The target was a protein containing the N-terminal domain of the transcription regulator PadR, and the sequence used may be just one domain of it. Its binding site ran across helices and neighboring loops, mixing hydrophobic side chains with charged ones.

Target sequence: MKEKTIQDIFDVSQTFASGKRLLLLFILHDEPMGYTMITKYFERVGVPIGSSEVYKHLKQLLDGGFITKKGNSYLLTLRGLKAVESTLEIVDTPPTIPELRLSFEGRQKAR

The starting design was a 64-residue minibinder: MSPFGAILWVIFHFKRNRPRTGREFRRVEREVLERFAGSPVEEAAKLMIRVTRDIHRRRYGPNQ

A model of the two together, with the target as the first chain:
């Protein structure tokens, strides 16, 4: 097994391990922005965050290849965009249920 | 409700309603905006509307 592949898997796992780090991906999906604007955006959405905490999340996302810095702004890479899309797909996916849940015979018996 | 609670509510609301056209999307979007108007979590809900809109556009293309 290749060490780089294992590291990529762990980087993806770490990204999903923090709600604030996922929120940071959502924020940067909305528009590229710099550190000060990121901090203000967190306050605006009602999730207070400390300065060193923002830097920690940015570093983890940079190291994982989910974001990149261009000038004074951070923006999503393709991997970052995929992480956002995959998060929404995972949250909406039923945990094991086949596509028969819409059967009308089943809806009365689900007690 | 927490900002993360609002984010999840928005995600499930769009999934429950499954808008496919731009008109349907705007209807569901309006329902979210009315639900959270004036709320402390309104900005979190608006963020998720925009994220969801961009993903919808990539999946179905621009809708009128």
């Amino acid at each position: 097994m290749k060490e780089k592949t294992i590291q990529d898997i762990f980087d993806v796992s770490q990204t999903f391990a923090s709600g604030k780090r996922l929120l940071l991906l959502f924020i940067l999906h909305d528009e590229p922005m710099g550190y000060t604007m990121i901090t203000k955006y967190f306050e605006r959405v009602g999730v207070p965050i400390g300065s060193s905490e923002v830097y920690k999340h940015l570093k983890q996302l940079l190291d994982g290849g989910f974001i990149t810095k261009k000038g004074n702004s951070y923006l999503l890479t393709l991997r970052g965009l995929k992480a956002v899309e995959s998060t929404l797909e995972i949250v909406d996916t039923p945990p094991t249920i086949p596509e028969l849940r819409l059967s009308f015979e089943g809806r009365q018996k689900a007690r | 409700m927490s900002p993360f609670g609002a984010i999840l509510w928005v995600i499930f609301h769009f999934k429950r309603n499954r808008p496919r056209t731009g008109r349907e999307f705007r209807r569901v979007e309006r329902e979210v905006l009315e639900r959270f108007a004036g709320s402390p979590v309104e900005e979190a809900a608006k963020l998720m509307i925009r994220v969801t809109r961009d993903i919808h556009r990539r999946r179905y293309g621009p809708n009128q």

Binder helix 1 lay against target L23, V47 and V91, while helix 3 covered target F26, H29 and L88. All structures and binding outcomes here were computed predictions, not measurements. Each mutant was built on, and compared with, the baseline, meaning the best design up to that point.

The first mutation, F12R, replaced a helix 1 phenylalanine that rested on target V91. The mutant ranked better and became the baseline. R12 found no steady partner, although binder R58 gained a hydrogen bond to target H29. The local contacts did not explain the gain.

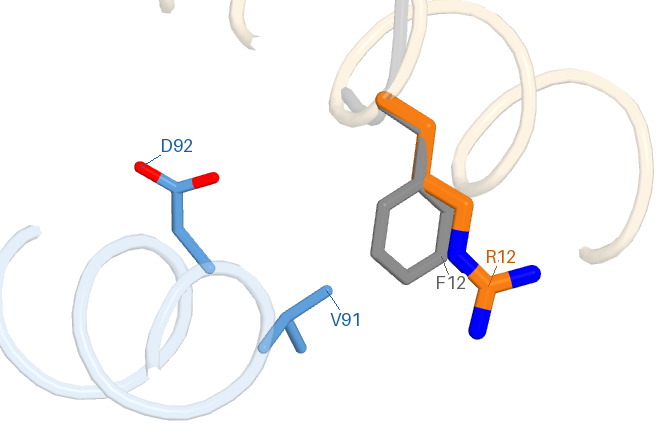
F12R beside target V91 and D92, with the old side chain in gray, the new one in orange and target residues in blue. These views use one predicted model apiece and draw its polar contacts as dashes; only those that persist from model to model count as bonds in the text.

E43D/V51A shortened two helix 3 residues: E43, which touched target V45 and formed a salt bridge with R44, and V51, which sat against target F26 and H29. The calculation strongly disfavored the pair. No reliable binding pose emerged, and neither mutation could be singled out.

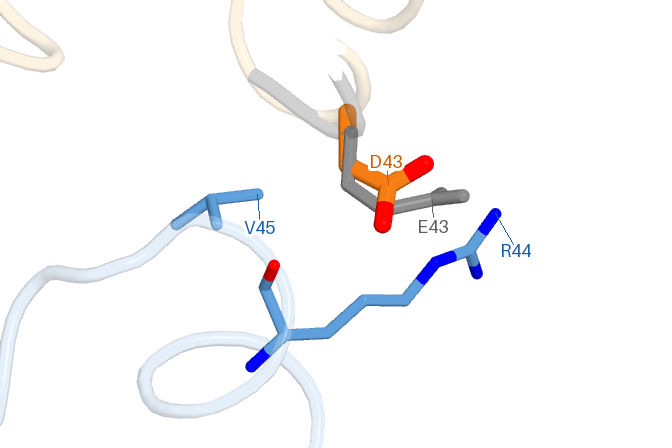
E43D with target R44 and V45.

I55V took a carbon from an isoleucine that leaned on target E85. The ranking hardly moved, and the baseline stayed. V55 touched target E85 and L88 while binder M48 lost its contact with L88, perhaps an even trade.

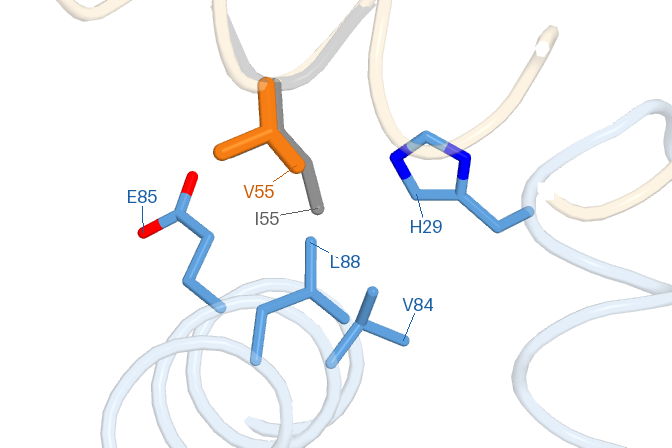
I55V among target H29, V84, E85 and L88.

In F4L/E43D, the binder gave up a ring lying on target G19, L23 and V47, and the glutamate paired with target R44 was shortened again. This mutant ranked far worse. D43 kept the salt bridge, whereas L4 made no lasting contact. That cast suspicion on the missing ring, though the two effects were not separated.

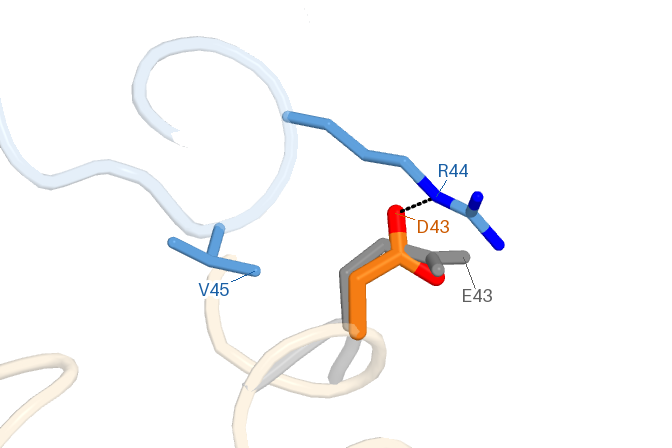
The E43D half of F4L/E43D, next to target R44 and V45.

P3R exchanged the proline at the start of helix 1, which nestled against target loop residues G46 and V47. It was predicted to destabilize the complex severely, and the binder could not be placed with confidence. A long, charged side chain probably suited this close approach poorly.

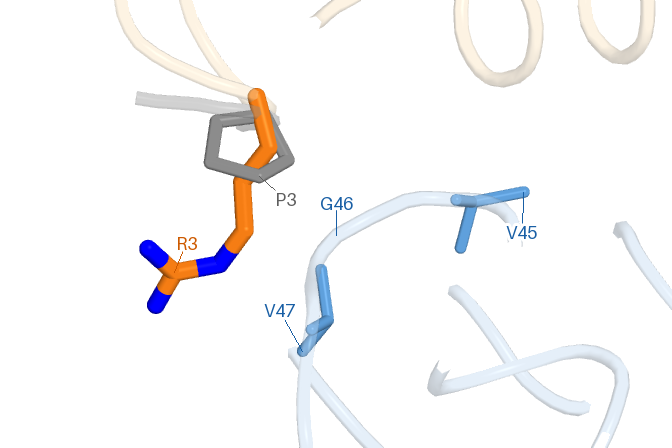
P3R near target V45, G46 and V47.

F4A/L47M removed the ring from target G19, L23 and V47 and also altered a leucine surrounded by target F26, I27, D30 and Y41. By the score, it was far inferior. With no trustworthy pose, lost packing at either position remained a possible cause.

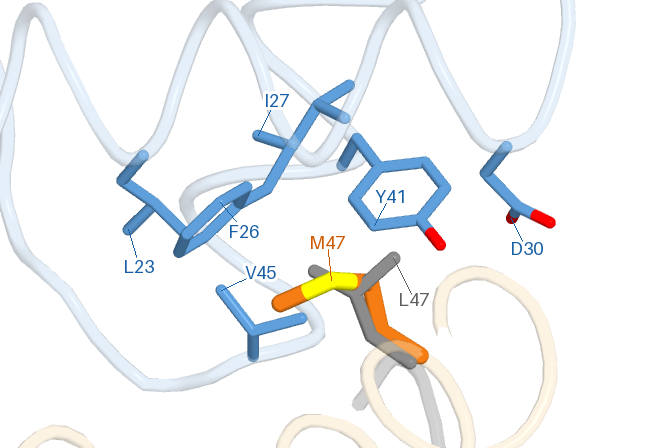
L47M with target L23, F26, I27, D30, Y41 and V45.

E43K reversed the charge of the glutamate that touched target V45 and paired with R44. The mutant ranked far worse and had no well-defined pose. The likely reason was that attraction to the target arginine had turned into repulsion.

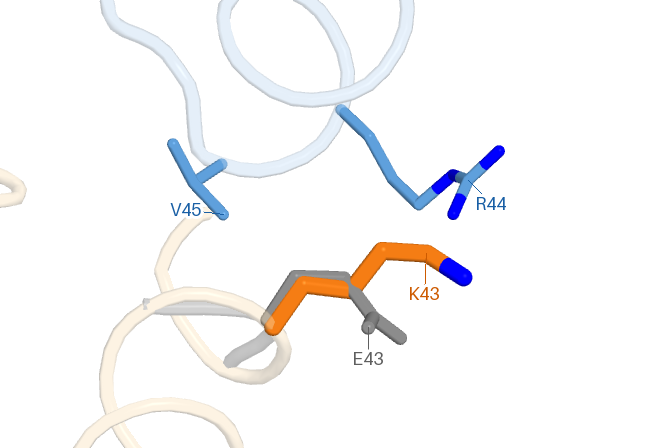
E43K facing target R44 and V45.

T52H/I55V changed a threonine that only grazed target L88, along with the isoleucine on target E85. The calculation favored this mutant, and both mutations were carried forward. H52 packed against target L88, binder M48 lost that contact, and V55 only brushed the surface. Since I55V alone had been neutral, the gain probably came from histidine's longer reach.

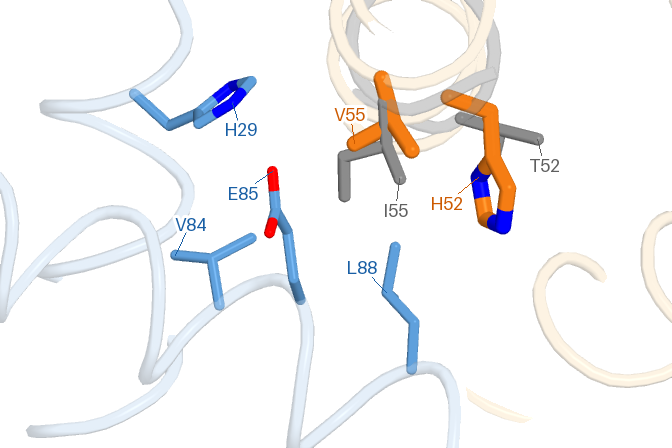
T52H/I55V alongside target H29, V84, E85 and L88.

F4E put an acid in place of the ring covering target G19, K20, L23 and V47. A large destabilization was predicted. E4 made only glancing contact with target V47, suggesting that a carboxylate could not replace a broad ring on this mostly nonpolar patch.

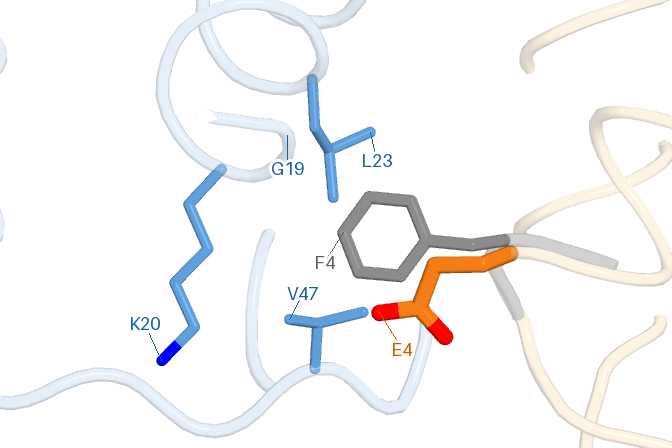
F4E at target G19, K20, L23 and V47.

Next came D54K, a charge reversal at an aspartate resting on target H29. It was superior by the score and joined the baseline. K54 kept that contact and added hydrogen bonds to the backbone of target H29 and D30. Lysine can donate to backbone carbonyls, as aspartate cannot, and its charge may also have suited the acidic target residues D30 and E31.

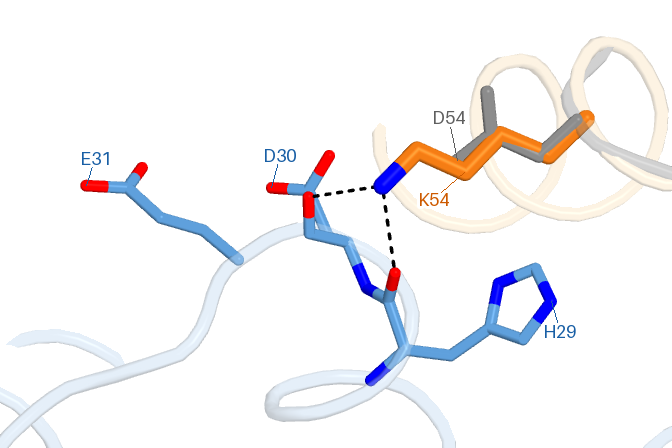
D54K beside target H29, D30 and E31.

F4Y added a hydroxyl to the ring on target G19, K20, L23 and V47. The mutant ranked about level with the baseline and was not kept. Y4 still touched target G19 and V47 and hydrogen-bonded to the K20 backbone, but it left L23, and binder K15 lost a hydrogen bond to target T93. Gains and losses apparently canceled.

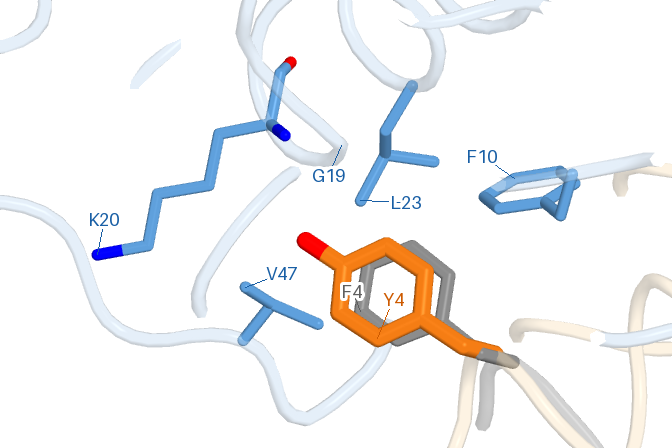
F4Y with target F10, G19, K20, L23 and V47.

V51K/H52I altered adjacent residues, the valine on target F26 and H29 and the histidine on target L88. It was heavily disfavored by the calculation, which found no convincing pose. Either a charge beside the target's aromatic ring or the loss of the histidine could have been responsible.

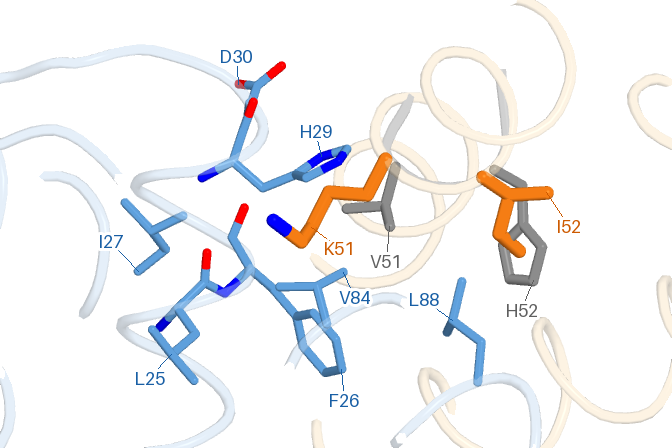
V51K/H52I laid onto the baseline's pose, near target F26, H29, V84 and L88.

L47V trimmed the leucine that reached target F26, I27, D30 and Y41. The result ranked far worse. V47 held on to only F26 and Y41, and binder K15 lost its hydrogen bond to target T93. Valine seemed too short to fill the space, and its branching near the backbone is also less comfortable in a helix.

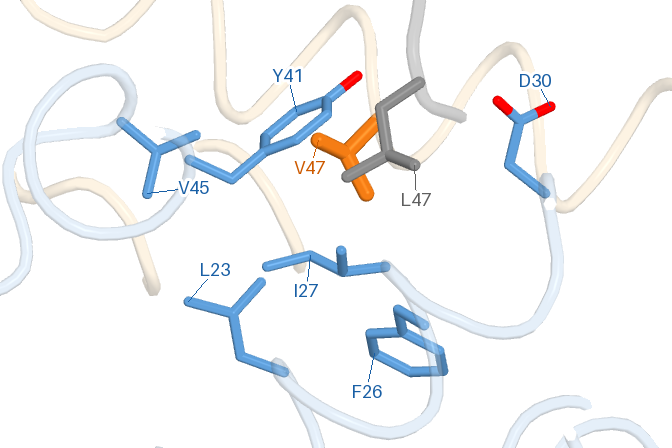
L47V among target L23, F26, I27, D30, Y41 and V45.

V51K was then made alone, replacing the valine against target F26 and H29. It was far inferior by the score, and the binder's placement was uncertain. The lysine was therefore damaging even with binder H52 intact, plausibly because it forced a long, charged group into a snug contact.

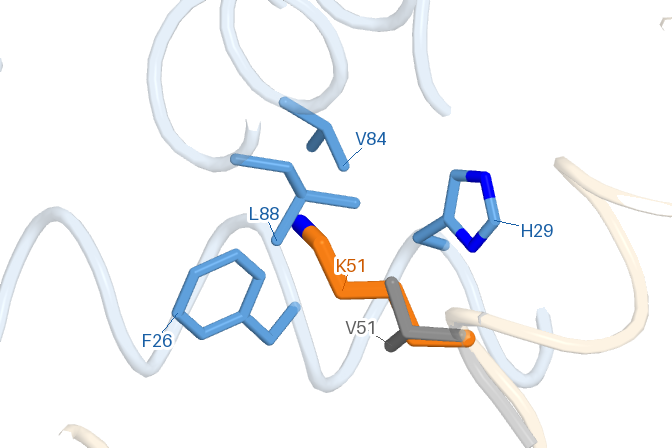
V51K superimposed on the baseline's pose, with target F26, H29, V84 and L88.

K15E flipped the charge of a lysine that touched target D92 and hydrogen-bonded to T93 and the E89 backbone. This mutant ranked worse. E15 lay against target V91 and D92 without those hydrogen bonds. Binder R12 lost the salt bridge it had by then formed with target D92, although binder R18 picked one up. An acid was probably a poor match for this acidic stretch.

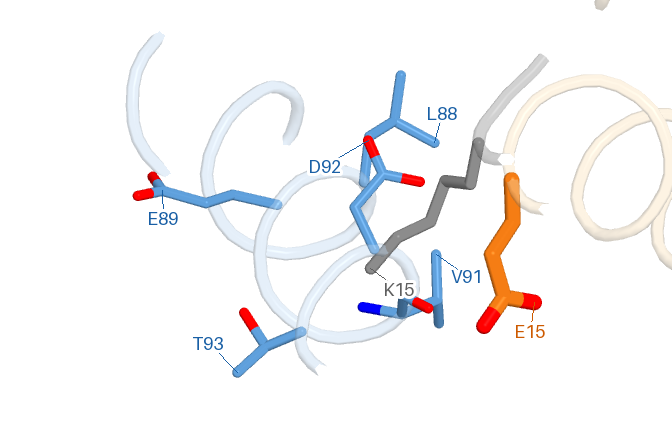
K15E near target L88, E89, V91, D92 and T93.

F4Y/M48F revisited the ring on target G19, K20, L23 and V47 and enlarged a methionine touching target F26. The pair was predicted to destabilize the complex greatly. F48 still met target F26, but Y4 retained only target V47, and binder R12 and K15 lost their bonds to target D92 and E89, respectively. Because F4Y alone had been neutral, the rigid F48, by itself or together with Y4, may have unsettled helix 1.

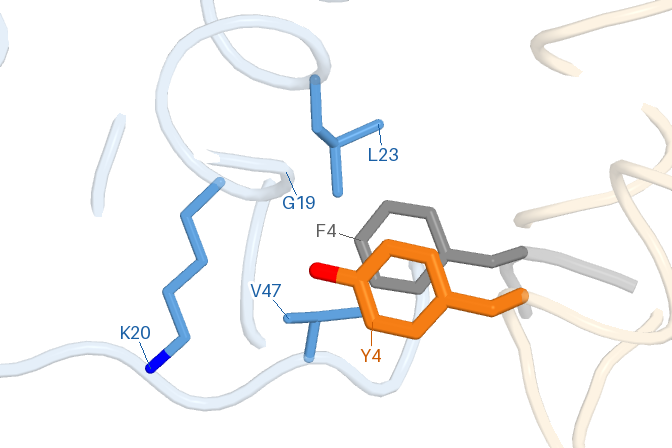
The F4Y half of F4Y/M48F, with target G19, K20, L23 and V47.

L47W placed tryptophan where leucine met target F26, I27, D30 and Y41. The calculation strongly disfavored it and gave no dependable pose. Taken with L47V, this suggested a space sized for leucine, where being hydrophobic was not enough.

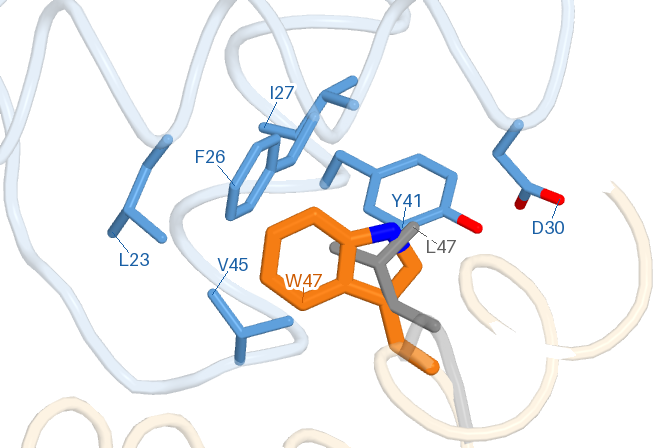
L47W surrounded by target L23, F26, I27, D30, Y41 and V45.

A44F enlarged an alanine that just skimmed target V45. It ranked far worse, with no clear bound arrangement. The alanine's light contact had probably marked a narrow gap with no room for a ring.

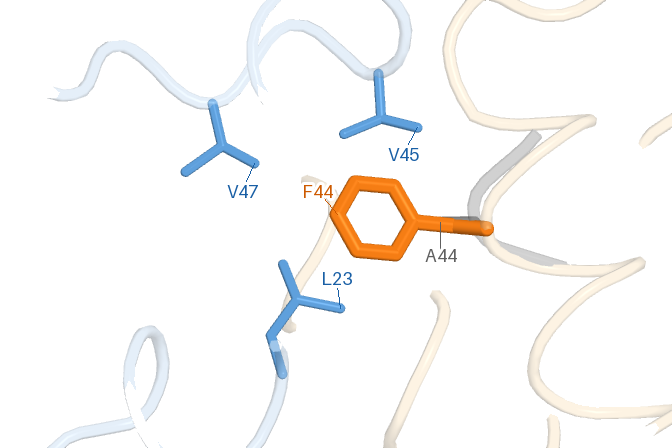
A44F next to target L23, V45 and V47.

The best design overall carried F12R/T52H/D54K/I55V and ranked far better than the start, with a confidently predicted interface.

Final sequence: MSPFGAILWVIRHFKRNRPRTGREFRRVEREVLERFAGSPVEEAAKLMIRVHRKVHRRRYGPNQ

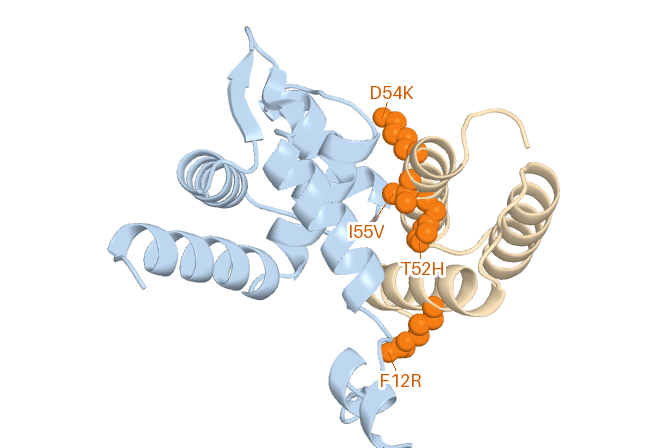
The whole final complex, with the target in pale blue, the binder in pale orange and side chains that differ from the start as orange spheres.

Against this target, the predictions favored a closely fitted hydrophobic center. The binder did best with an aromatic ring at position 4 over target G19 and V47, leucine at 47 against target F26, I27 and Y41, and valine at 51 beside target F26 and H29. Compact residues were preferred at binder positions 3 and 44, methionine was the safer choice at 48, and histidine at 52 appeared useful for reaching target L88. Position 55 accepted either isoleucine or valine.

Around that center, the predictions favored complementary charges: an acid at binder position 43 for target R44, lysine at 54 for the backbone of target H29 and D30, and basic residues at 12 and 15 near target D92. They disfavored putting a charge at binder position 3, 4 or 51, reversing the charge at 15 or 43, resizing L47, and adding a bulky ring at 44 or, probably, 48.